The target is a phage major capsid protein from a Verrucomicrobiota bacterium; proteins of this kind build the shell around a phage's genome. The binder is a 73-residue miniprotein.

Target sequence: MANIDFTGIERQMEDLAKTLFKDFVDQAREDGLQFLKDSKQTFLERTGQFERHEISETNYKNGLLNLAALAKMERLKREGLAQVSVDKFTNGVINILIDAGLKAIA

Starting binder sequence: SEDEELLKNGKQLLKYAREYLKRAKKLDKDSEEGRDAREYARKYLENAYANFREIGNKEGMREVERALREVDA

The two are predicted to dock like this:
Amino acid sequence: MANIDFTGIERQMEDLAKTLFKDFVDQAREDGLQFLKDSKQTFLERTGQFERHEISETNYKNGLLNLAALAKMERLKREGLAQVSVDKFTNGVINILIDAGLKAIA
Amino acid sequence: SEDEELLKNGKQLLKYAREYLKRAKKLDKDSEEGRDAREYARKYLENAYANFREIGNKEGMREVERALREVDA
Repeated sequence: MANIDFTGIERQMEDLAKTLFKDFVDQAREDGLQFLKDSKQTFLERTGQFERHEISETNYKNGLLNLAALAKMERLKREGLAQVSVDKFTNGVINILIDAGLKAIA
Repeated sequence: SEDEELLKNGKQLLKYAREYLKRAKKLDKDSEEGRDAREYARKYLENAYANFREIGNKEGMREVERALREVDA
């Protein structure tokens, strides 16, 4: 099993929240942590499949992009932020996951 | 099967792209939000295309090409 740096993932997610949201960083952090929690099982399963060469890199990356379906982001949505702004955060966190998975296997 | 997953994920990415295009049409084209919506639509379309190409799904590829023309309109 690849050694995934979850502490690094969470730190990068918090940094992204600070970059994207000046007044809503706490809400973004909590939504991001919930999203990471909801995504963890699928992320680990797909990373294992890719490590074992059971799926292609294209399948791995684009399968992980569909983790967006698990994103609730309820705290950010309650603040009335535009959906595109919330999606910037969601997609940024997914990219953090993809990069972490690829680095762990490399 | 992996082909079934690629097809399913490709269709979902295409669905996300169409949702972003719908939002973009309601936004000022020159606004940051309008540009962002079109940018995400294009990214999802390019990724969906890669999935469809990997499995040889020409119908999916044509749908992506059609949607890309809408992004640029």

The site lies mostly on target helices, from Arg46 to Asn95, with a loop at Glu54, Ile55 and Ser56. It mixes many asparagines with small nonpolar patches at Leu65, Ala68 and Ala69, and carries charges at Arg46, Asp87 and Lys88. The binder meets it with two helices. Every complex here is modelled, and every outcome is predicted from such models, not measured. The starting design is the first running best; each candidate changes the running best of its moment.

## Candidate 1: p.Glu2Phe

Problem: Glu2 sits at the start of binder helix 1. Would you kindly say whether swapping it for phenylalanine is a gain or a loss for binding?

Solution: Seemingly a loss, by prediction, so the running best stays. Glu2 packs against target Ile55, and its side chain hydrogen-bonds to both the backbone and side chain of Ser56. With Phe2 the model settles on no trustworthy pose. A likely reason is that phenylalanine's nonpolar ring cannot replace those hydrogen bonds.

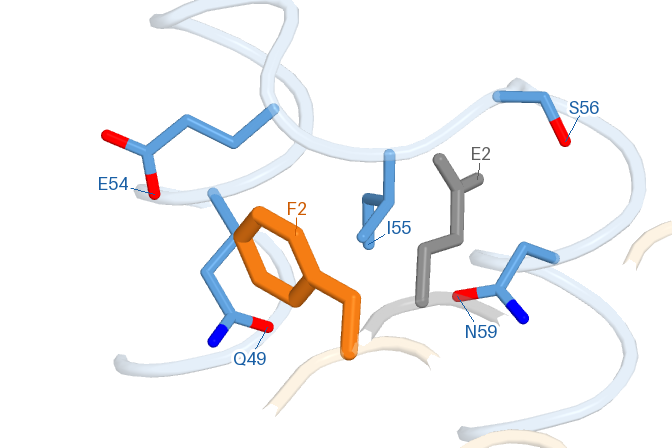
p.Glu2Phe in close-up, with the old side chain in gray, the new one in orange and target residues including Ile55, Ser56 and Asn59 in blue. In every panel, a dashed line is a polar contact in that particular model; only those that persist from model to model count as bonds in the text.

## Candidate 2: p.Glu2Val

Problem: The same position now receives a smaller nonpolar residue. How would you rate p.Glu2Val as a modification to the binder's binding?

Solution: Harmful, most likely, according to the prediction; the running best is unchanged. The contacts at stake are again those with Ile55 and Ser56, and again no dependable pose emerges. Valine is less bulky than phenylalanine but equally unable to hydrogen-bond through its side chain, which probably matters beside Ser56.

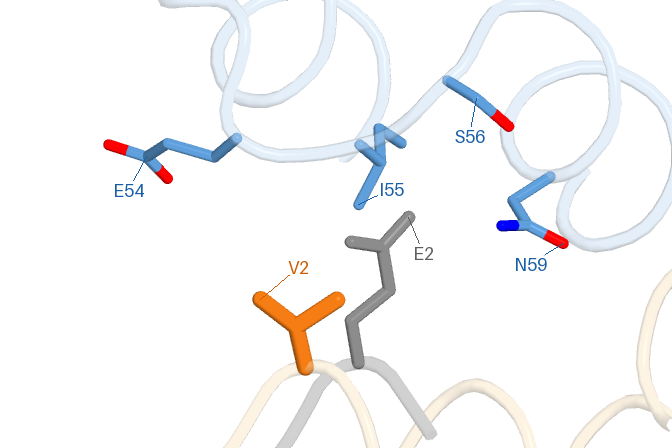
p.Glu2Val in close-up, beside target residues Glu54, Ile55, Ser56 and Asn59.

## Candidate 3: p.Asn47Asp

Problem: Asn47 lies on binder helix 2. Can a swap to aspartate, similar in size but negatively charged, be regarded as beneficial for engagement of the target?

Solution: No, it is predicted to be detrimental, and the running best stands. Asn47 packs on target Asn62 and Leu65, while its backbone hydrogen-bonds to Asn62. The model gives no reliable placement for Asp47. The added charge is probably unwelcome next to nonpolar Leu65 and uncharged Asn62.

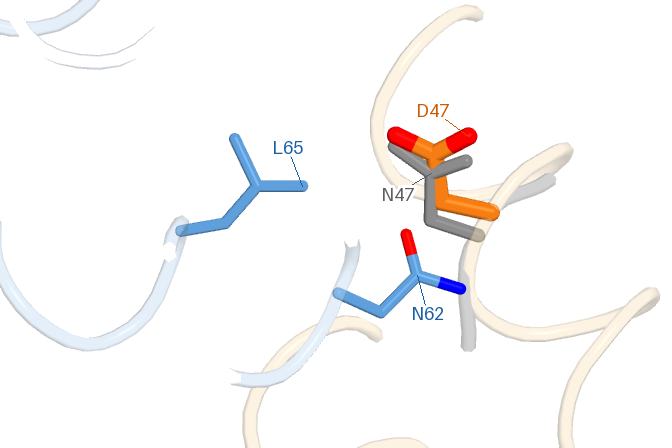
p.Asn47Asp in close-up, beside target residues Asn62 and Leu65.

## Candidate 4: p.Gln12Thr + p.Tyr40Asn

Problem: Two swaps arrive together, Gln12 on helix 1 and Tyr40 on helix 2. What verdict would you give the pair for binding the target?

Solution: Unfavourable; predicted binding goes down, and neither swap is kept. Gln12 packs on target Asn66, and Tyr40 packs on Lys88 and Asn91. The pair yields no pose worth reading. Both new side chains are smaller, so lost packing is a plausible cause, but the blame cannot be divided between them.

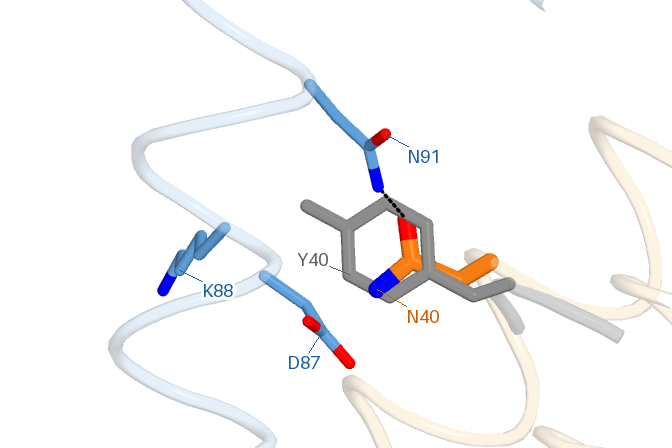
p.Tyr40Asn in close-up, beside target residues Asp87, Lys88 and Asn91.

## Candidate 5: p.Glu54Gln

Problem: Glu54 sits far along helix 2. Glutamine nearly matches its size but drops its charge. What is the expected affinity change?

Solution: A decrease, so the running best keeps Glu54. Its side chain hydrogen-bonds to target Ser56 and Thr58. Gln54 is also polar, yet the model finds no secure pose for it. With size almost unchanged, the loss of negative charge is the likeliest reason.

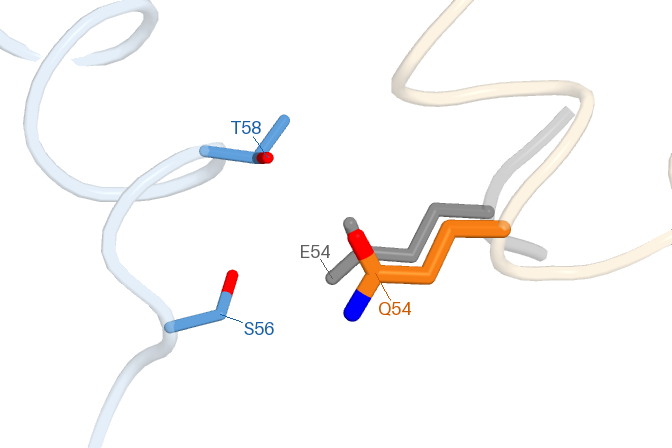
p.Glu54Gln in close-up, beside target residues Ser56 and Thr58.

## Candidate 6: p.Tyr20Leu

Problem: Tyr20 is on helix 1. Would you expect leucine here to loosen this binder's hold on the target?

Solution: No, the predicted hold is essentially unchanged; without a gain, the swap is not adopted. Tyr20 packs on and hydrogen-bonds to target Asp87, whereas Leu20 hardly reaches it. Elsewhere, Tyr16 loses its contacts with Asn66 and Ala69, and Glu32 its salt bridge with Lys88. Asn9 gains a hydrogen bond to Asn59, and Tyr44 packs on Leu65 and Asn91. These gains and losses may roughly cancel.

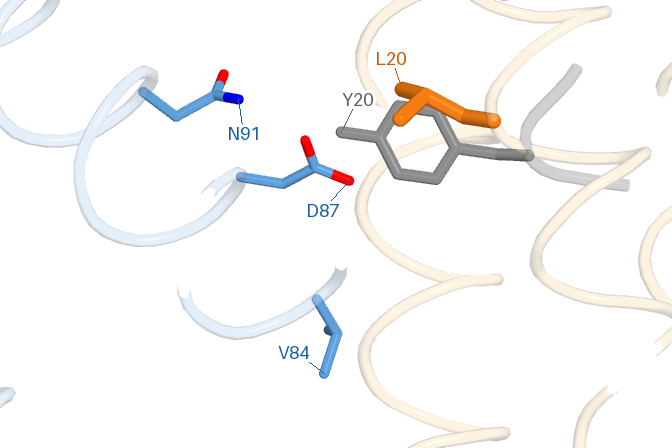
p.Tyr20Leu in close-up, beside target residues Val84, Asp87 and Asn91.

## Candidate 7: p.Leu13Met

Problem: Leu13 lies mid-helix 1 and faces the target. Is its swap to methionine, another nonpolar residue, a gain or a loss?

Solution: Seemingly a loss, in the model's estimate, and Leu13 remains in the running best. It packs on target Asn62 and Leu65; Met13 comes with no convincing pose. Since both residues are nonpolar, the difference probably lies in shape, with methionine's longer, more flexible chain fitting less well.

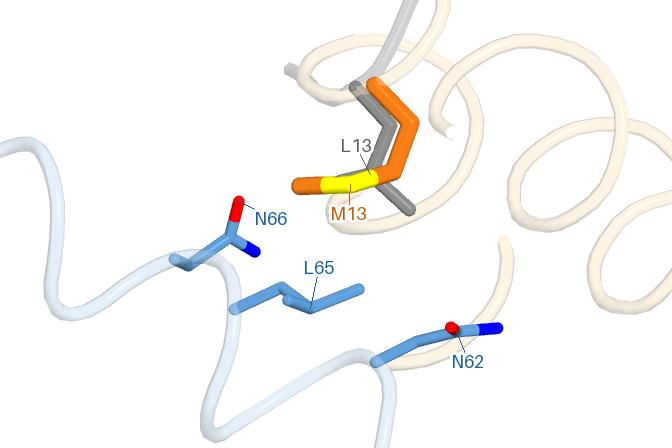
p.Leu13Met in close-up, beside target residues Asn62, Leu65 and Asn66.

## Candidate 8: p.Gln12Glu + p.Glu54Lys

Problem: One swap adds a negative charge on helix 1, and the other reverses a charge on helix 2. How do you rate the pair?

Solution: Harmful, most likely, as predicted; both are dropped. Gln12 packs on target Asn66, and Glu54 hydrogen-bonds to Ser56 and Thr58. Neither replacement can be placed with confidence. Reversing the charge at position 54 may well hurt, but the pair does not show how much each swap contributes.

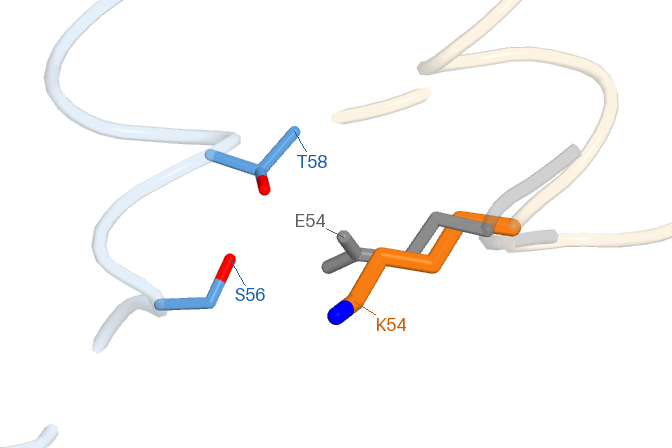
p.Glu54Lys in close-up, beside target residues Ser56 and Thr58.

## Candidate 9: p.Glu46Arg

Problem: Glu46, on helix 2, has no steady contact with the target. Can arginine here be regarded as beneficial?

Solution: No, it is predicted to be detrimental, and Glu46 stays. There is no old contact to lose, and the new model offers no firm pose to examine. The contacts therefore do not explain this result.

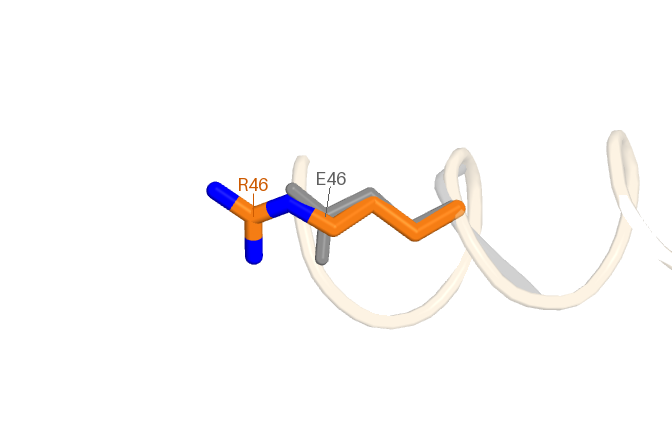
p.Glu46Arg in close-up, with no target residue near enough to be drawn.

## Candidate 10: p.Tyr20Phe

Problem: Position 20 returns, this time keeping the aromatic ring and losing only the hydroxyl. What is your verdict on p.Tyr20Phe?

Solution: Favourable; predicted binding goes up, and Phe20 joins the running best. The hydrogen bond to target Asp87 goes, but the packing on it remains. Tyr44 also gains packing on Leu65, while Glu5 loses its hydrogen bond to Asn59. The ring seems to matter more here than the hydroxyl.

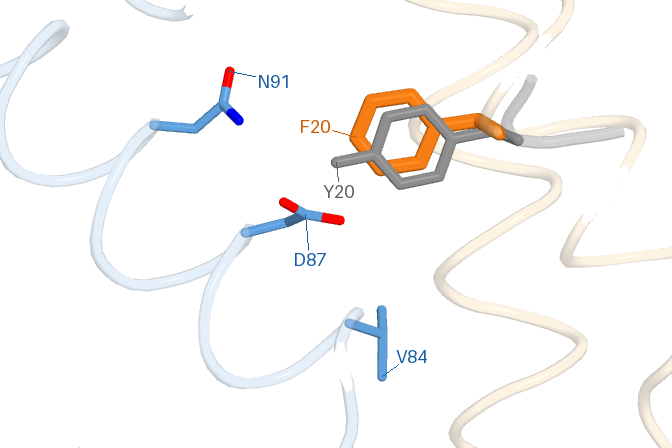
p.Tyr20Phe in close-up, beside target residues Val84, Asp87 and Asn91.

## Candidate 11: p.Glu5Gln + p.Lys43Tyr

Problem: Glu5 on helix 1 loses its charge, while Lys43 on helix 2 becomes aromatic. What affinity change do you expect from the pair?

Solution: An increase, by prediction, and both swaps are carried forward. Glu5's salt bridge with target Arg46 gives way to a hydrogen bond from Gln5 to Asn59. Lys43 only grazes Leu65, Asn91 and Asn95, whereas Tyr43 packs on Leu65. Asn9 gains a hydrogen bond to Asn59, and Asn51 loses one to Asn62. An aromatic ring plausibly suits Leu65 better than a charged lysine, but the credit cannot be split.

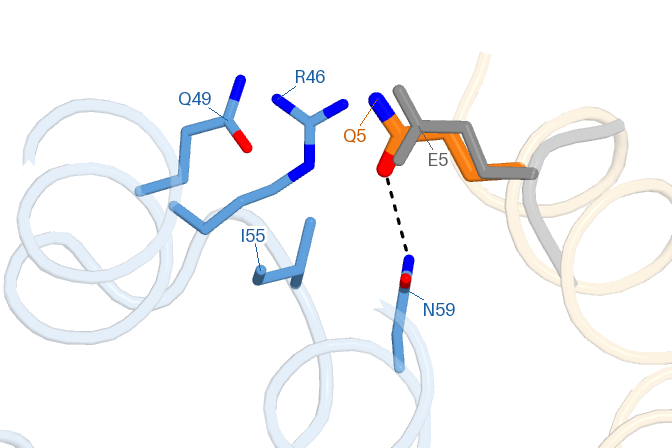
p.Glu5Gln in close-up, beside target residues Arg46, Gln49, Ile55 and Asn59.

## Candidate 12: p.Gln12Gly

Problem: Glycine strips position 12 of its side chain, and glycine usually makes helices less stable. Would you expect this to loosen the hold on the target?

Solution: No, it is predicted to tighten it, and by a large margin; Gly12 enters the running best. Gln12 packs on target Asn66, which Gly12 scarcely meets. Nearby, Asn9 trades its hydrogen bond to Asn66 for packing on Asn62. These contacts do not account for so large a gain. Relief of crowding is possible, but unproven.

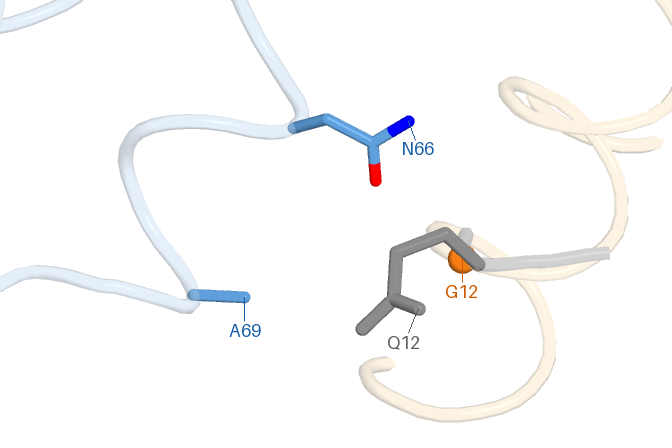
p.Gln12Gly in close-up, beside target residues Asn66 and Ala69.

## Candidate 13: p.Phe20Ile

Problem: Phe20, now part of the running best, is swapped for a branched, nonaromatic residue. Gain or loss?

Solution: Seemingly a loss, on the model's reckoning, so Phe20 stays. Phe20 packs on target Asp87, and Ile20 makes only slight contact. Tyr16 gains a hydrogen bond to Asp87 and Tyr44 packs on Ala68, but Asn47 loses its backbone hydrogen bond to Asn62. Isoleucine probably lacks the flat aromatic surface that serves here.

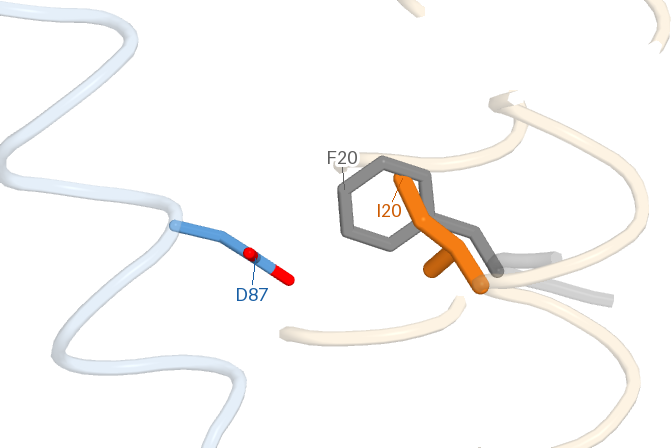
p.Phe20Ile in close-up, beside target residue Asp87.

## Candidate 14: p.Tyr40Leu

Problem: Tyr40 becomes a smaller, wholly nonpolar residue. How would you rate this swap?

Solution: Beneficial, most likely, so Leu40 is carried forward on that prediction. Tyr40 packs on target Lys88 and Asn91; Leu40 packs on Asp87 and Asn91. Glu2 gains a hydrogen bond to Asn59, Leu6 packs on Thr58, and Asp36 shifts its packing from Val84 to Lys88. Gln5 loses its hydrogen bond to Asn59. A compact nonpolar side chain appears to be enough at this position.

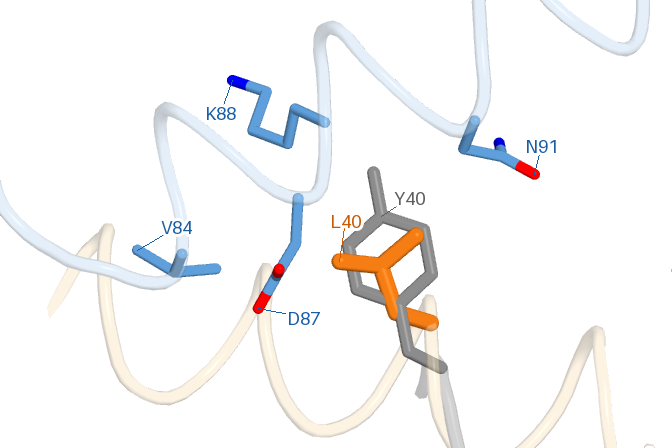
p.Tyr40Leu in close-up, beside target residues Val84, Asp87, Lys88 and Asn91.

## Candidate 15: p.Asn47Arg

Problem: Position 47 is tried with a long, positively charged side chain. Can p.Asn47Arg be regarded as beneficial?

Solution: No, it is predicted to be strongly detrimental, and Asn47 is retained. Oddly, Arg47 keeps the packing on target Asn62 and Leu65 and the backbone hydrogen bond to Asn62. Glu2 loses its hydrogen bond to Asn59, and Tyr43 its packing on Asn91. These changes look too small to explain the drop fully, though a charge beside Leu65 is probably a poor match.

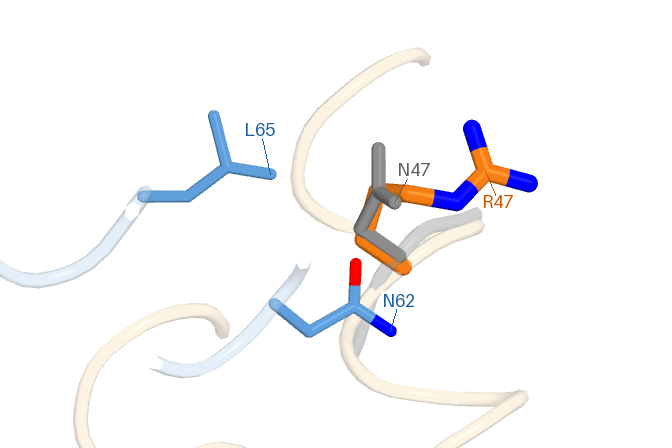
p.Asn47Arg in close-up, beside target residues Asn62 and Leu65.

## Candidate 16: p.Tyr43Asp

Problem: Tyr43, carried in the running best, is swapped for a short, charged residue. What is your verdict?

Solution: Unfavourable; predicted binding falls sharply, and Tyr43 stays. Tyr43 packs on target Leu65 and Asn91 and hydrogen-bonds to Asn95. Asp43 just brushes Asn91, and Leu6 loses its packing on Thr58. A small charged group probably cannot replace the ring against Leu65.

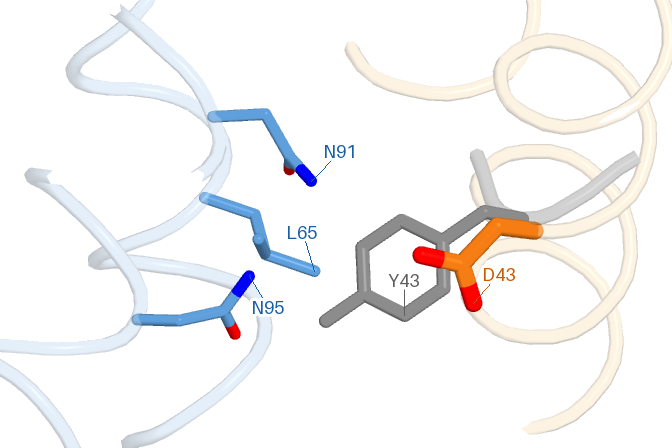
p.Tyr43Asp in close-up, beside target residues Leu65, Asn91 and Asn95.

## What this target wants

The overall best is the running best after p.Tyr40Leu. It combines Gln5, Gly12, Phe20, Leu40 and Tyr43, and is predicted to bind far better than the start.

Final binder sequence: SEDEQLLKNGKGLLKYAREFLKRAKKLDKDSEEGRDARELARYYLENAYANFREIGNKEGMREVERALREVDA

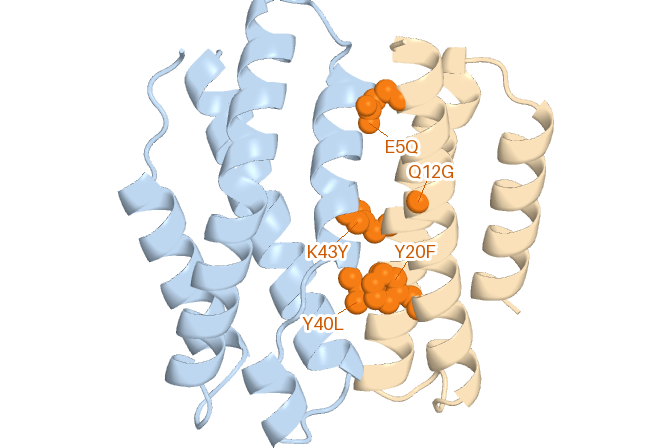
The whole final complex, with the target in pale blue, the binder in pale orange and the side chains that differ from the start as orange spheres.

At the edge near target Ser56 and Thr58, the predictions favor glutamate at binder positions 2 and 54. Nonpolar swaps at 2 and a neutral one at 54 both fare worse. Around Asn62 and Leu65, they favor leucine at 13 and uncharged asparagine at 47, where either sign of charge hurts.

Beside Asp87 and Asn91, they favor phenylalanine at 20 and leucine at 40. Tyrosine at 43 is far better than aspartate, though its advantage over lysine was seen only together with p.Glu5Gln, so neither swap's share is known. Glycine at 12 is strongly favored for reasons the contacts leave open.

The salt bridges from Arg23 to Asp87 and from Asp36 to Lys88 persist in the final model, but no swap tests them. What to avoid, on these predictions, is charge against Leu65, loss of the glutamates near Ser56, and arginine at position 46, even though Glu46 itself touches nothing steadily.